# Binder residue replacements against the phage PhiH1 repressor

## Target and site

The target is the repressor protein of phage PhiH1, from Halobacteria; the sequence shown may be one domain of it. Repressors of this kind are DNA-binding proteins that keep viral genes switched off.

Target sequence: MTQMRRMGRWMYTVDERILEHLSEEAWASPSTMEAESEFQQLGADSEYIEQRCGQLVERELVAPIINGGRMYEITRWGLAYLRGDLDASHLQKWGRY

The binder is a 63-residue minibinder.

Starting binder sequence: PSKKVIKALEKLKKIIEEYYDDDSDSDEFYDSLIRETKRSRKKLSGEDQSIFRAYAREILRAL

The target site combines helix residues H21, E24, S31 and T32, the strand residue E73, and loop residues E25, A26, W27, A28, S29, E36, I65, I66, G69, R70 and M71. Its chemistry is mixed. W27, I65, I66 and M71 offer nonpolar surface, A26, A28, S29, S31 and T32 are small, E24, E25, E36 and E73 are acidic, and R70 is basic.

The binder met this site mainly with its second and third helices. On helix 2, Y30, L33 and I34 lay against the target's loops, while K38 and R41 paired with target E25. On helix 3, L60 covered target W27, I65, I66 and M71, and R53, R57 and R61 paired with target E73. In the loop before helix 2, D25 paired with target R70.

Structures were modelled, and every change in binding was a prediction, not a measurement.

## 1. D31G, L33M, R57K

The first mutant carried three replacements. In the parent sequence, D31 on helix 2 hydrogen-bonded to target S31 and touched T32, L33 on the same helix lay against target M71, and R57 on helix 3 formed a salt bridge with target E73.

The mutant scored below the parent sequence, which was retained. The model did not place the new side chains reliably, so their contacts cannot be described. Glycine tends to loosen helices, which may have contributed at position 31, but the three replacements were not separated.

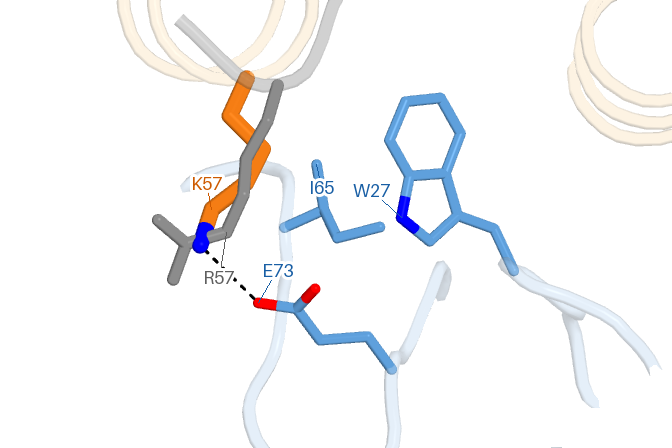
Close-up of R57K, with the old side chain in gray, the new one in orange and target residues W27, I65 and E73 in blue. Dashes in these pictures mark polar contacts in a single prediction; the description keeps to bonds found in a majority of the models.

## 2. I34V, K38R

Both replacements were on helix 2. I34 lay against target A28, S29, T32 and M71. K38 rested on target E25 and formed a salt bridge with it.

This mutant is predicted to stabilize the complex by a large margin, and V34 and R38 were carried into the new parent sequence. V34 kept all of the isoleucine's contacts and added target W27. R38 kept its pairing with E25, added a salt bridge with target E36, and hydrogen-bonded to the backbone of target W27. Elsewhere, the hydrogen bonds from D25 and Y30 to target R70 were lost. The slightly smaller valine may have suited the small target residues around it, though its share of the gain cannot be told from that of R38.

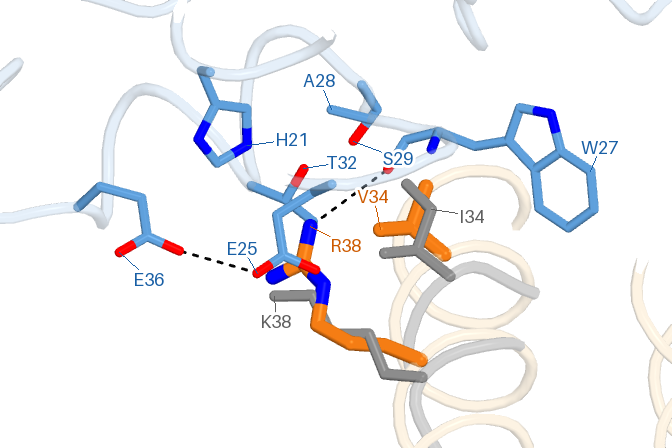
Close-up of I34V and K38R, with target residues H21, E25, W27, A28, S29, T32 and E36.

## 3. S26N, Y30D

S26, in the loop before helix 2, came only marginally near target R70. Y30, on helix 2, spread its ring over target I66, G69 and R70.

Predicted binding was greatly reduced, and the parent sequence stood. Neither new side chain was placed reliably. A likely reason is that a short, charged aspartate cannot replace the aromatic surface that tyrosine laid against I66, although S26N was present as well.

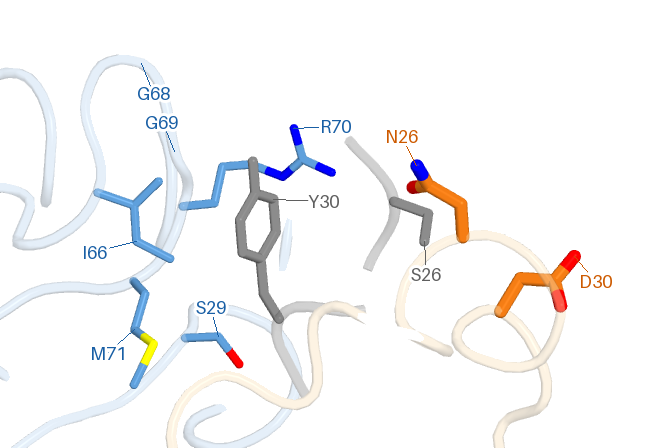
Close-up of Y30D and S26N laid onto the parent's pose, with target residues S29, I66, G68, G69, R70 and M71.

## 4. R38M, R57A

This mutant changed one arginine on each of the two helices. R38 formed salt bridges with target E25 and E36 and hydrogen-bonded to the backbone of W27. R57 touched target W27 and I65 and formed a salt bridge with E73.

The result was a large predicted loss, so both arginines stayed in the parent sequence. The new contacts could not be resolved with confidence. Both replacements removed a positive charge facing acidic target residues, which probably weakened the interface; the mutant does not show which loss mattered more.

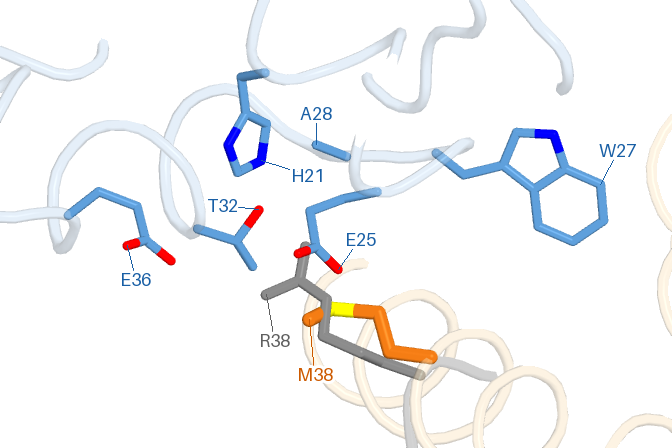
Close-up of R38M, with target residues H21, E25, W27, A28, T32 and E36.

## 5. Y30D, R35S

Y30D was tried again, now beside R35S on the same helix. Y30 still covered target I66, G69 and R70, while R35 made only slight contact with target T32.

The mutant scored far below the parent sequence, which was unchanged. Again, the model gave no dependable position for either new side chain. The outcome matched that of the earlier Y30D mutant despite a different partner, so the loss of the tyrosine is the likelier cause, though still an inference.

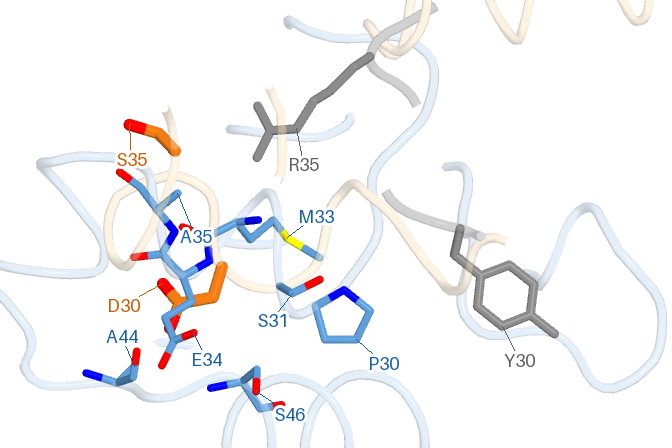
Close-up of Y30D and R35S laid onto the parent's pose, with target residues P30, S31, M33, E34, A35, A44 and S46.

## 6. Y30L, L60Y

Here an aromatic residue became aliphatic on helix 2, and the reverse happened on helix 3. Y30 contacted target I66, G69 and R70; L60 contacted target W27, I65, I66 and M71.

The pair is predicted to destabilize the complex strongly, and neither replacement was kept. L30 held only its contact with R70, whereas Y60 retained all four of the leucine's target neighbours. R38 gained a hydrogen bond to target H21, and R53 moved against W27. Leucine's smaller surface at position 30 may explain part of the loss, but a poor fit of the bulkier Y60 cannot be excluded.

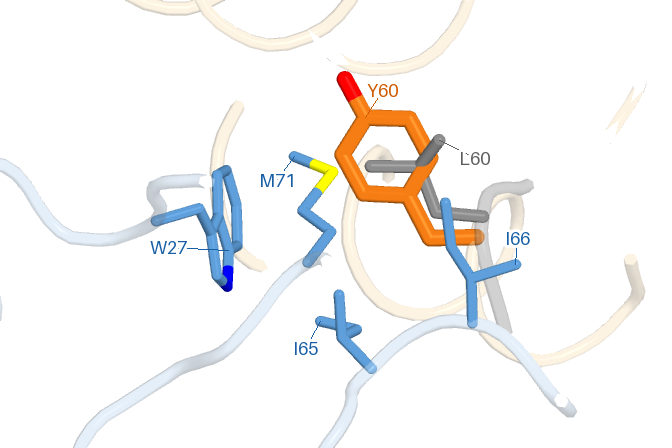
Close-up of L60Y, with target residues W27, I65, I66 and M71.

## 7. V34R, R57Y, R61F

V34 sat against target W27, A28, S29, T32 and M71. On helix 3, R57 touched target W27 and I65 and paired with E73, while R61 rested on I65.

Predicted binding fell sharply, and the parent sequence was kept. None of the three new side chains had a trustworthy placement. A long, charged arginine is probably ill suited to the close, largely nonpolar surroundings of position 34, but the helix 3 replacements may also have contributed.

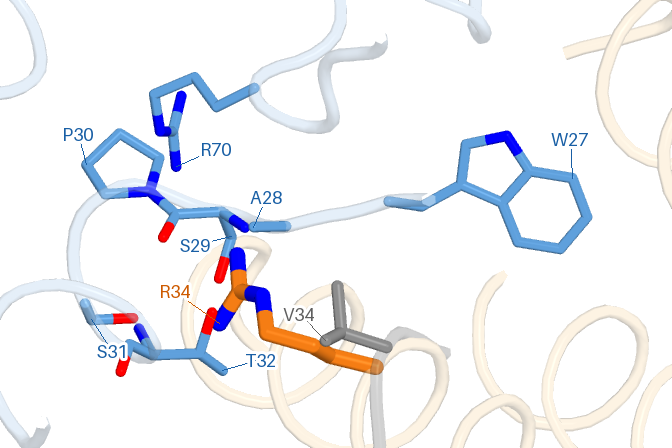
Close-up of V34R laid onto the parent's pose, with target residues W27, A28, S29, P30, S31, T32 and R70.

## 8. D31A, R38K

D31 hydrogen-bonded to target S29 and S31 and touched T32. R38 formed salt bridges with target E25 and E36 and a hydrogen bond to the backbone of W27.

Predicted binding was essentially unchanged, and the parent sequence was retained. A31 made only faint contact with S29, S31 and T32. K38 kept the salt bridge with E25 but lost the one with E36 and the bond to W27. D25 regained its backbone hydrogen bond to target R70, and R53 moved against W27. Keeping a positive charge at position 38 may have been enough to preserve its main role.

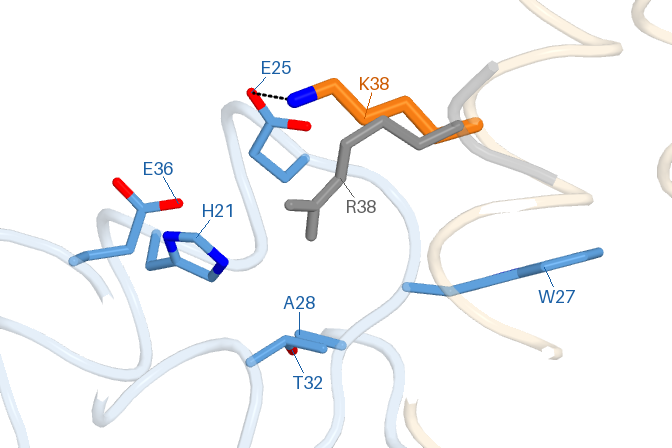
Close-up of R38K, with target residues H21, E25, W27, A28, T32 and E36.

## 9. L33F, V34L, R53A

L33 lay against target M71, and its neighbour V34 against W27, A28, S29, T32 and M71. On helix 3, R53 had slight contact with target A26 and W27.

This mutant scored far below the parent sequence, and none of its replacements was carried forward. Their contacts could not be read from the model. Added bulk at position 33 may have disturbed the packing, but nothing here separates that effect from the other two changes.

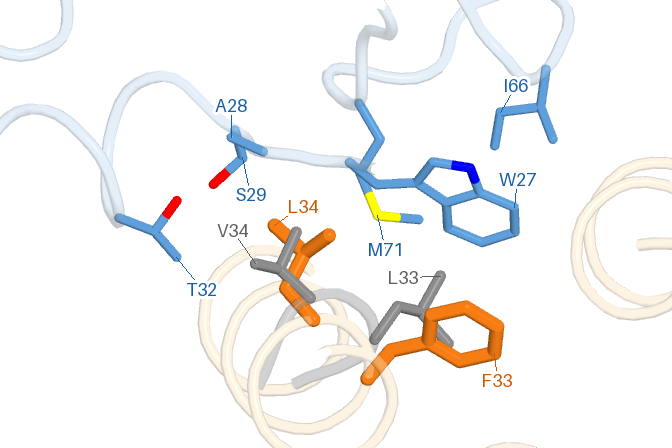
Close-up of V34L and L33F, with target residues W27, A28, S29, T32, I66 and M71.

## 10. D31F, R57Y, R61F

This mutant placed three aromatic residues at the interface. D31 hydrogen-bonded to target S29 and S31 and touched T32; R57 contacted W27 and I65 and paired with E73; R61 rested on I65.

A large predicted loss followed, leaving the parent sequence in place. F31 contacted target S31, T32 and A35. F61 gained contacts with I66 and N67 and a backbone-to-backbone hydrogen bond with I65. Y57 kept I65 but lost W27 and the salt bridge with E73. That lost charge pairing is a plausible contributor, and the new contacts did not make up for the overall deficit.

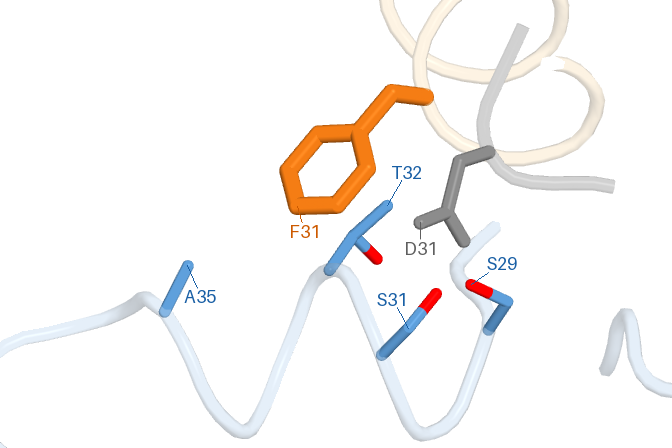
Close-up of D31F, with target residues S29, S31, T32 and A35.

## 11. R41K, R53V

R41, near the end of helix 2, formed a salt bridge with target E25. R53, on helix 3, had slight contact with target A26 and W27.

The mutant scored above the parent sequence, and K41 and V53 were both carried forward. V53 settled against A26 and W27. K41 lost the salt bridge and only brushed E24, E25 and A26. Nearby, T37 gained a hydrogen bond to W27, and R61 gained a salt bridge with E73. Nonpolar valine probably suited the alanine and tryptophan surface better than charged arginine did, although R41K was not tested apart from it.

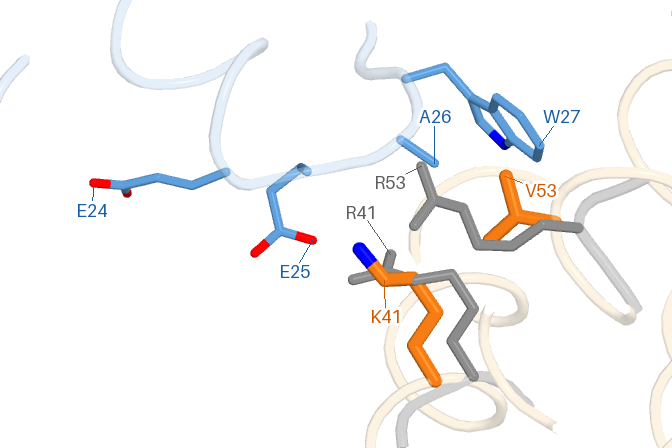
Close-up of R41K and R53V, with target residues E24, E25, A26 and W27.

## 12. V53W, R61N

Both replacements were on helix 3. V53 lay against target A26 and W27, and R61 formed a salt bridge with target E73.

The complex is predicted to be strongly destabilized, so V53 and R61 remained. W53 still contacted A26 and W27. N61 hydrogen-bonded to the backbone of I65 but no longer paired with E73, and T37 lost its hydrogen bond to W27. Tryptophan may simply be too large for this position, with the lost charge at 61 as another possible cause.

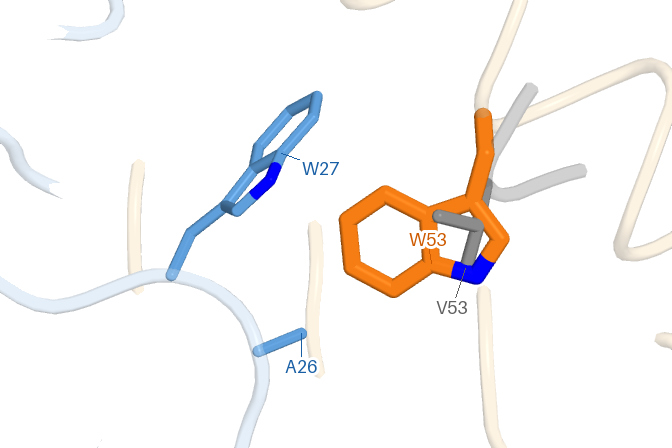
Close-up of V53W, with target residues A26 and W27.

## 13. R38Y, R57D

R38 formed a salt bridge with target E36. R57 contacted target W27 and I65 and paired with E73.

Predicted binding was much reduced, and the parent sequence was kept. Neither new side chain could be located with confidence. Aspartate at 57 would put a negative charge near acidic E73, a likely source of repulsion, but R38Y also removed a positive charge and may share the effect.

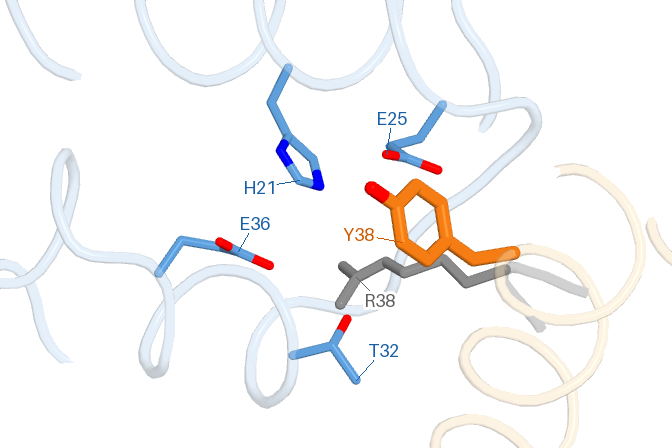
Close-up of R38Y laid onto the parent's pose, with target residues H21, E25, T32 and E36.

## 14. D23G, D25P, K41R

Two replacements fell in the loop before helix 2 and one on the helix itself. D23 had no lasting contact with the target, D25 formed a salt bridge with target R70, and K41 only brushed E24, E25 and A26.

There was a clear predicted gain, and G23, P25 and R41 entered the parent sequence. P25 exchanged the side-chain salt bridge for a backbone hydrogen bond to R70, while G23 remained without steady contact. R41, the residue originally at this position, paired with E25 again and hydrogen-bonded to the backbone of E24. This renewed charge pairing may have helped, but its effect cannot be separated from the loop changes.

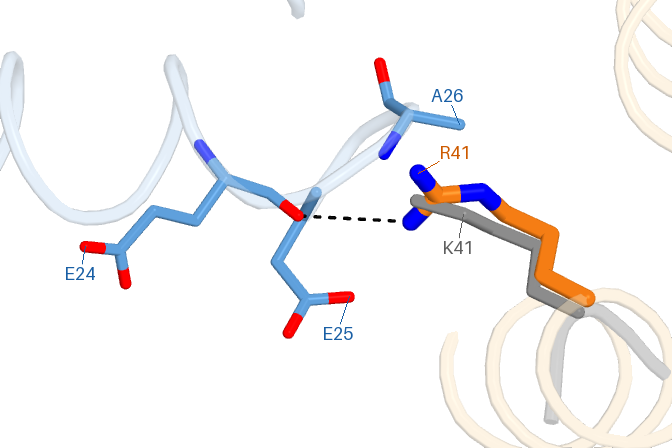
Close-up of K41R, with target residues E24, E25 and A26.

## 15. L33I, R61K

L33 lay against target M71, and R61 formed a salt bridge with target E73.

The mutant scored about level with the parent sequence, which was retained. I33 kept the contact with M71. K61 lost the salt bridge and had faint contact with I65, and the backbone hydrogen bond from P25 to R70 disappeared. Both replacements preserved the general character of the side chain, nonpolar at 33 and positive at 61, which may be why little changed.

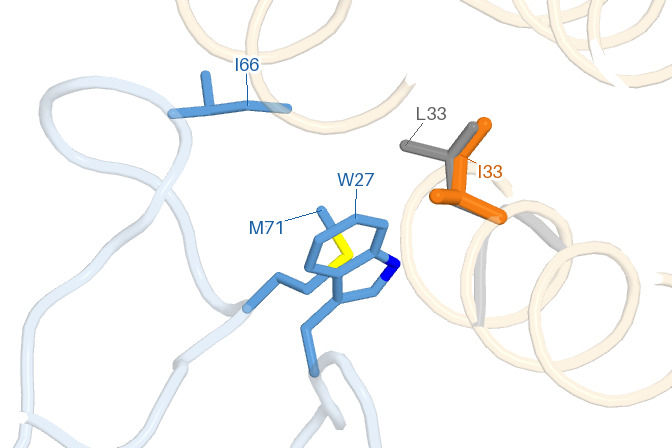
Close-up of L33I, with target residues W27, I66 and M71.

## 16. R38K, R57Y, R61V

R38 formed salt bridges with target E25 and E36. R57 touched W27 and I65 and paired with E73, and R61 also paired with E73.

The combination scored below the parent sequence and was not adopted. K38 kept only the E36 salt bridge. Y57 contacted W27, I65 and E73 and hydrogen-bonded to E73, while V61 made slight contact with I65. L60 lost its contacts with I65 and I66. Losing two positive charges near E73 probably weakened the interface, with the hydrogen bond from Y57 a partial substitute at best.

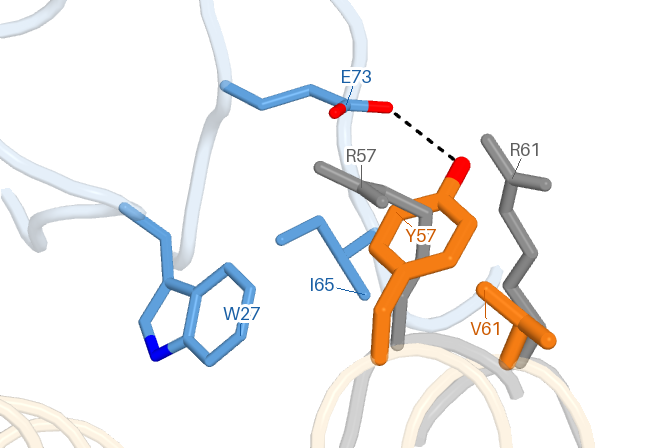
Close-up of R57Y and R61V, with target residues W27, I65 and E73.

## Final sequence

The best design overall was the parent sequence established by D23G, D25P and K41R. It differs from the starting binder by D23G, D25P, I34V, K38R and R53V, and it is predicted to bind far better.

Final binder sequence: PSKKVIKALEKLKKIIEEYYDDGSPSDEFYDSLVRETRRSRKKLSGEDQSIFVAYAREILRAL

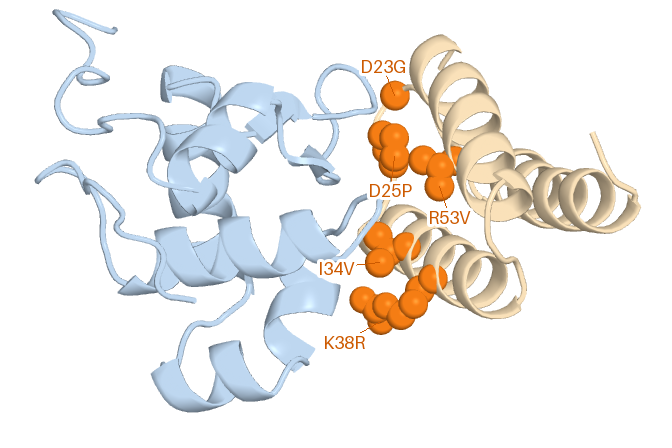
The whole final complex, with the target in pale blue, the binder in pale orange and the side chains that differ from the start as orange spheres.

## What this target wants from a binder

The predictions favor a nonpolar core flanked by positive charge. At position 30, they favor tyrosine over target I66, G69 and R70: every mutant with aspartate or leucine there lost heavily, though always alongside another replacement. Position 33 needs a nonpolar side chain against M71; isoleucine was tolerated, while methionine and phenylalanine appeared only in losing combinations. Position 34 favors compact valine beside A28, S29 and T32. L60 spans W27, I65, I66 and M71, and its one replacement, tyrosine, came in a losing pair.

Positive side chains suit the acidic rim. At 38, arginine or lysine can face E25 and E36; at 41, arginine pairs with E25. Arginine is the favored choice at 57, near E73, since every mutant that changed it scored lower, always in combination. At 61, lysine was tolerated, so charge may matter more than an exact salt bridge.

Position 53 favors valine against A26 and W27, with tryptophan a doubtful choice. At 31, the hydrogen bonds of aspartate appear dispensable, since alanine was tolerated, but glycine and phenylalanine are best avoided. In the loop, P25 and G23 belonged to a winning combination, but their separate value is unknown.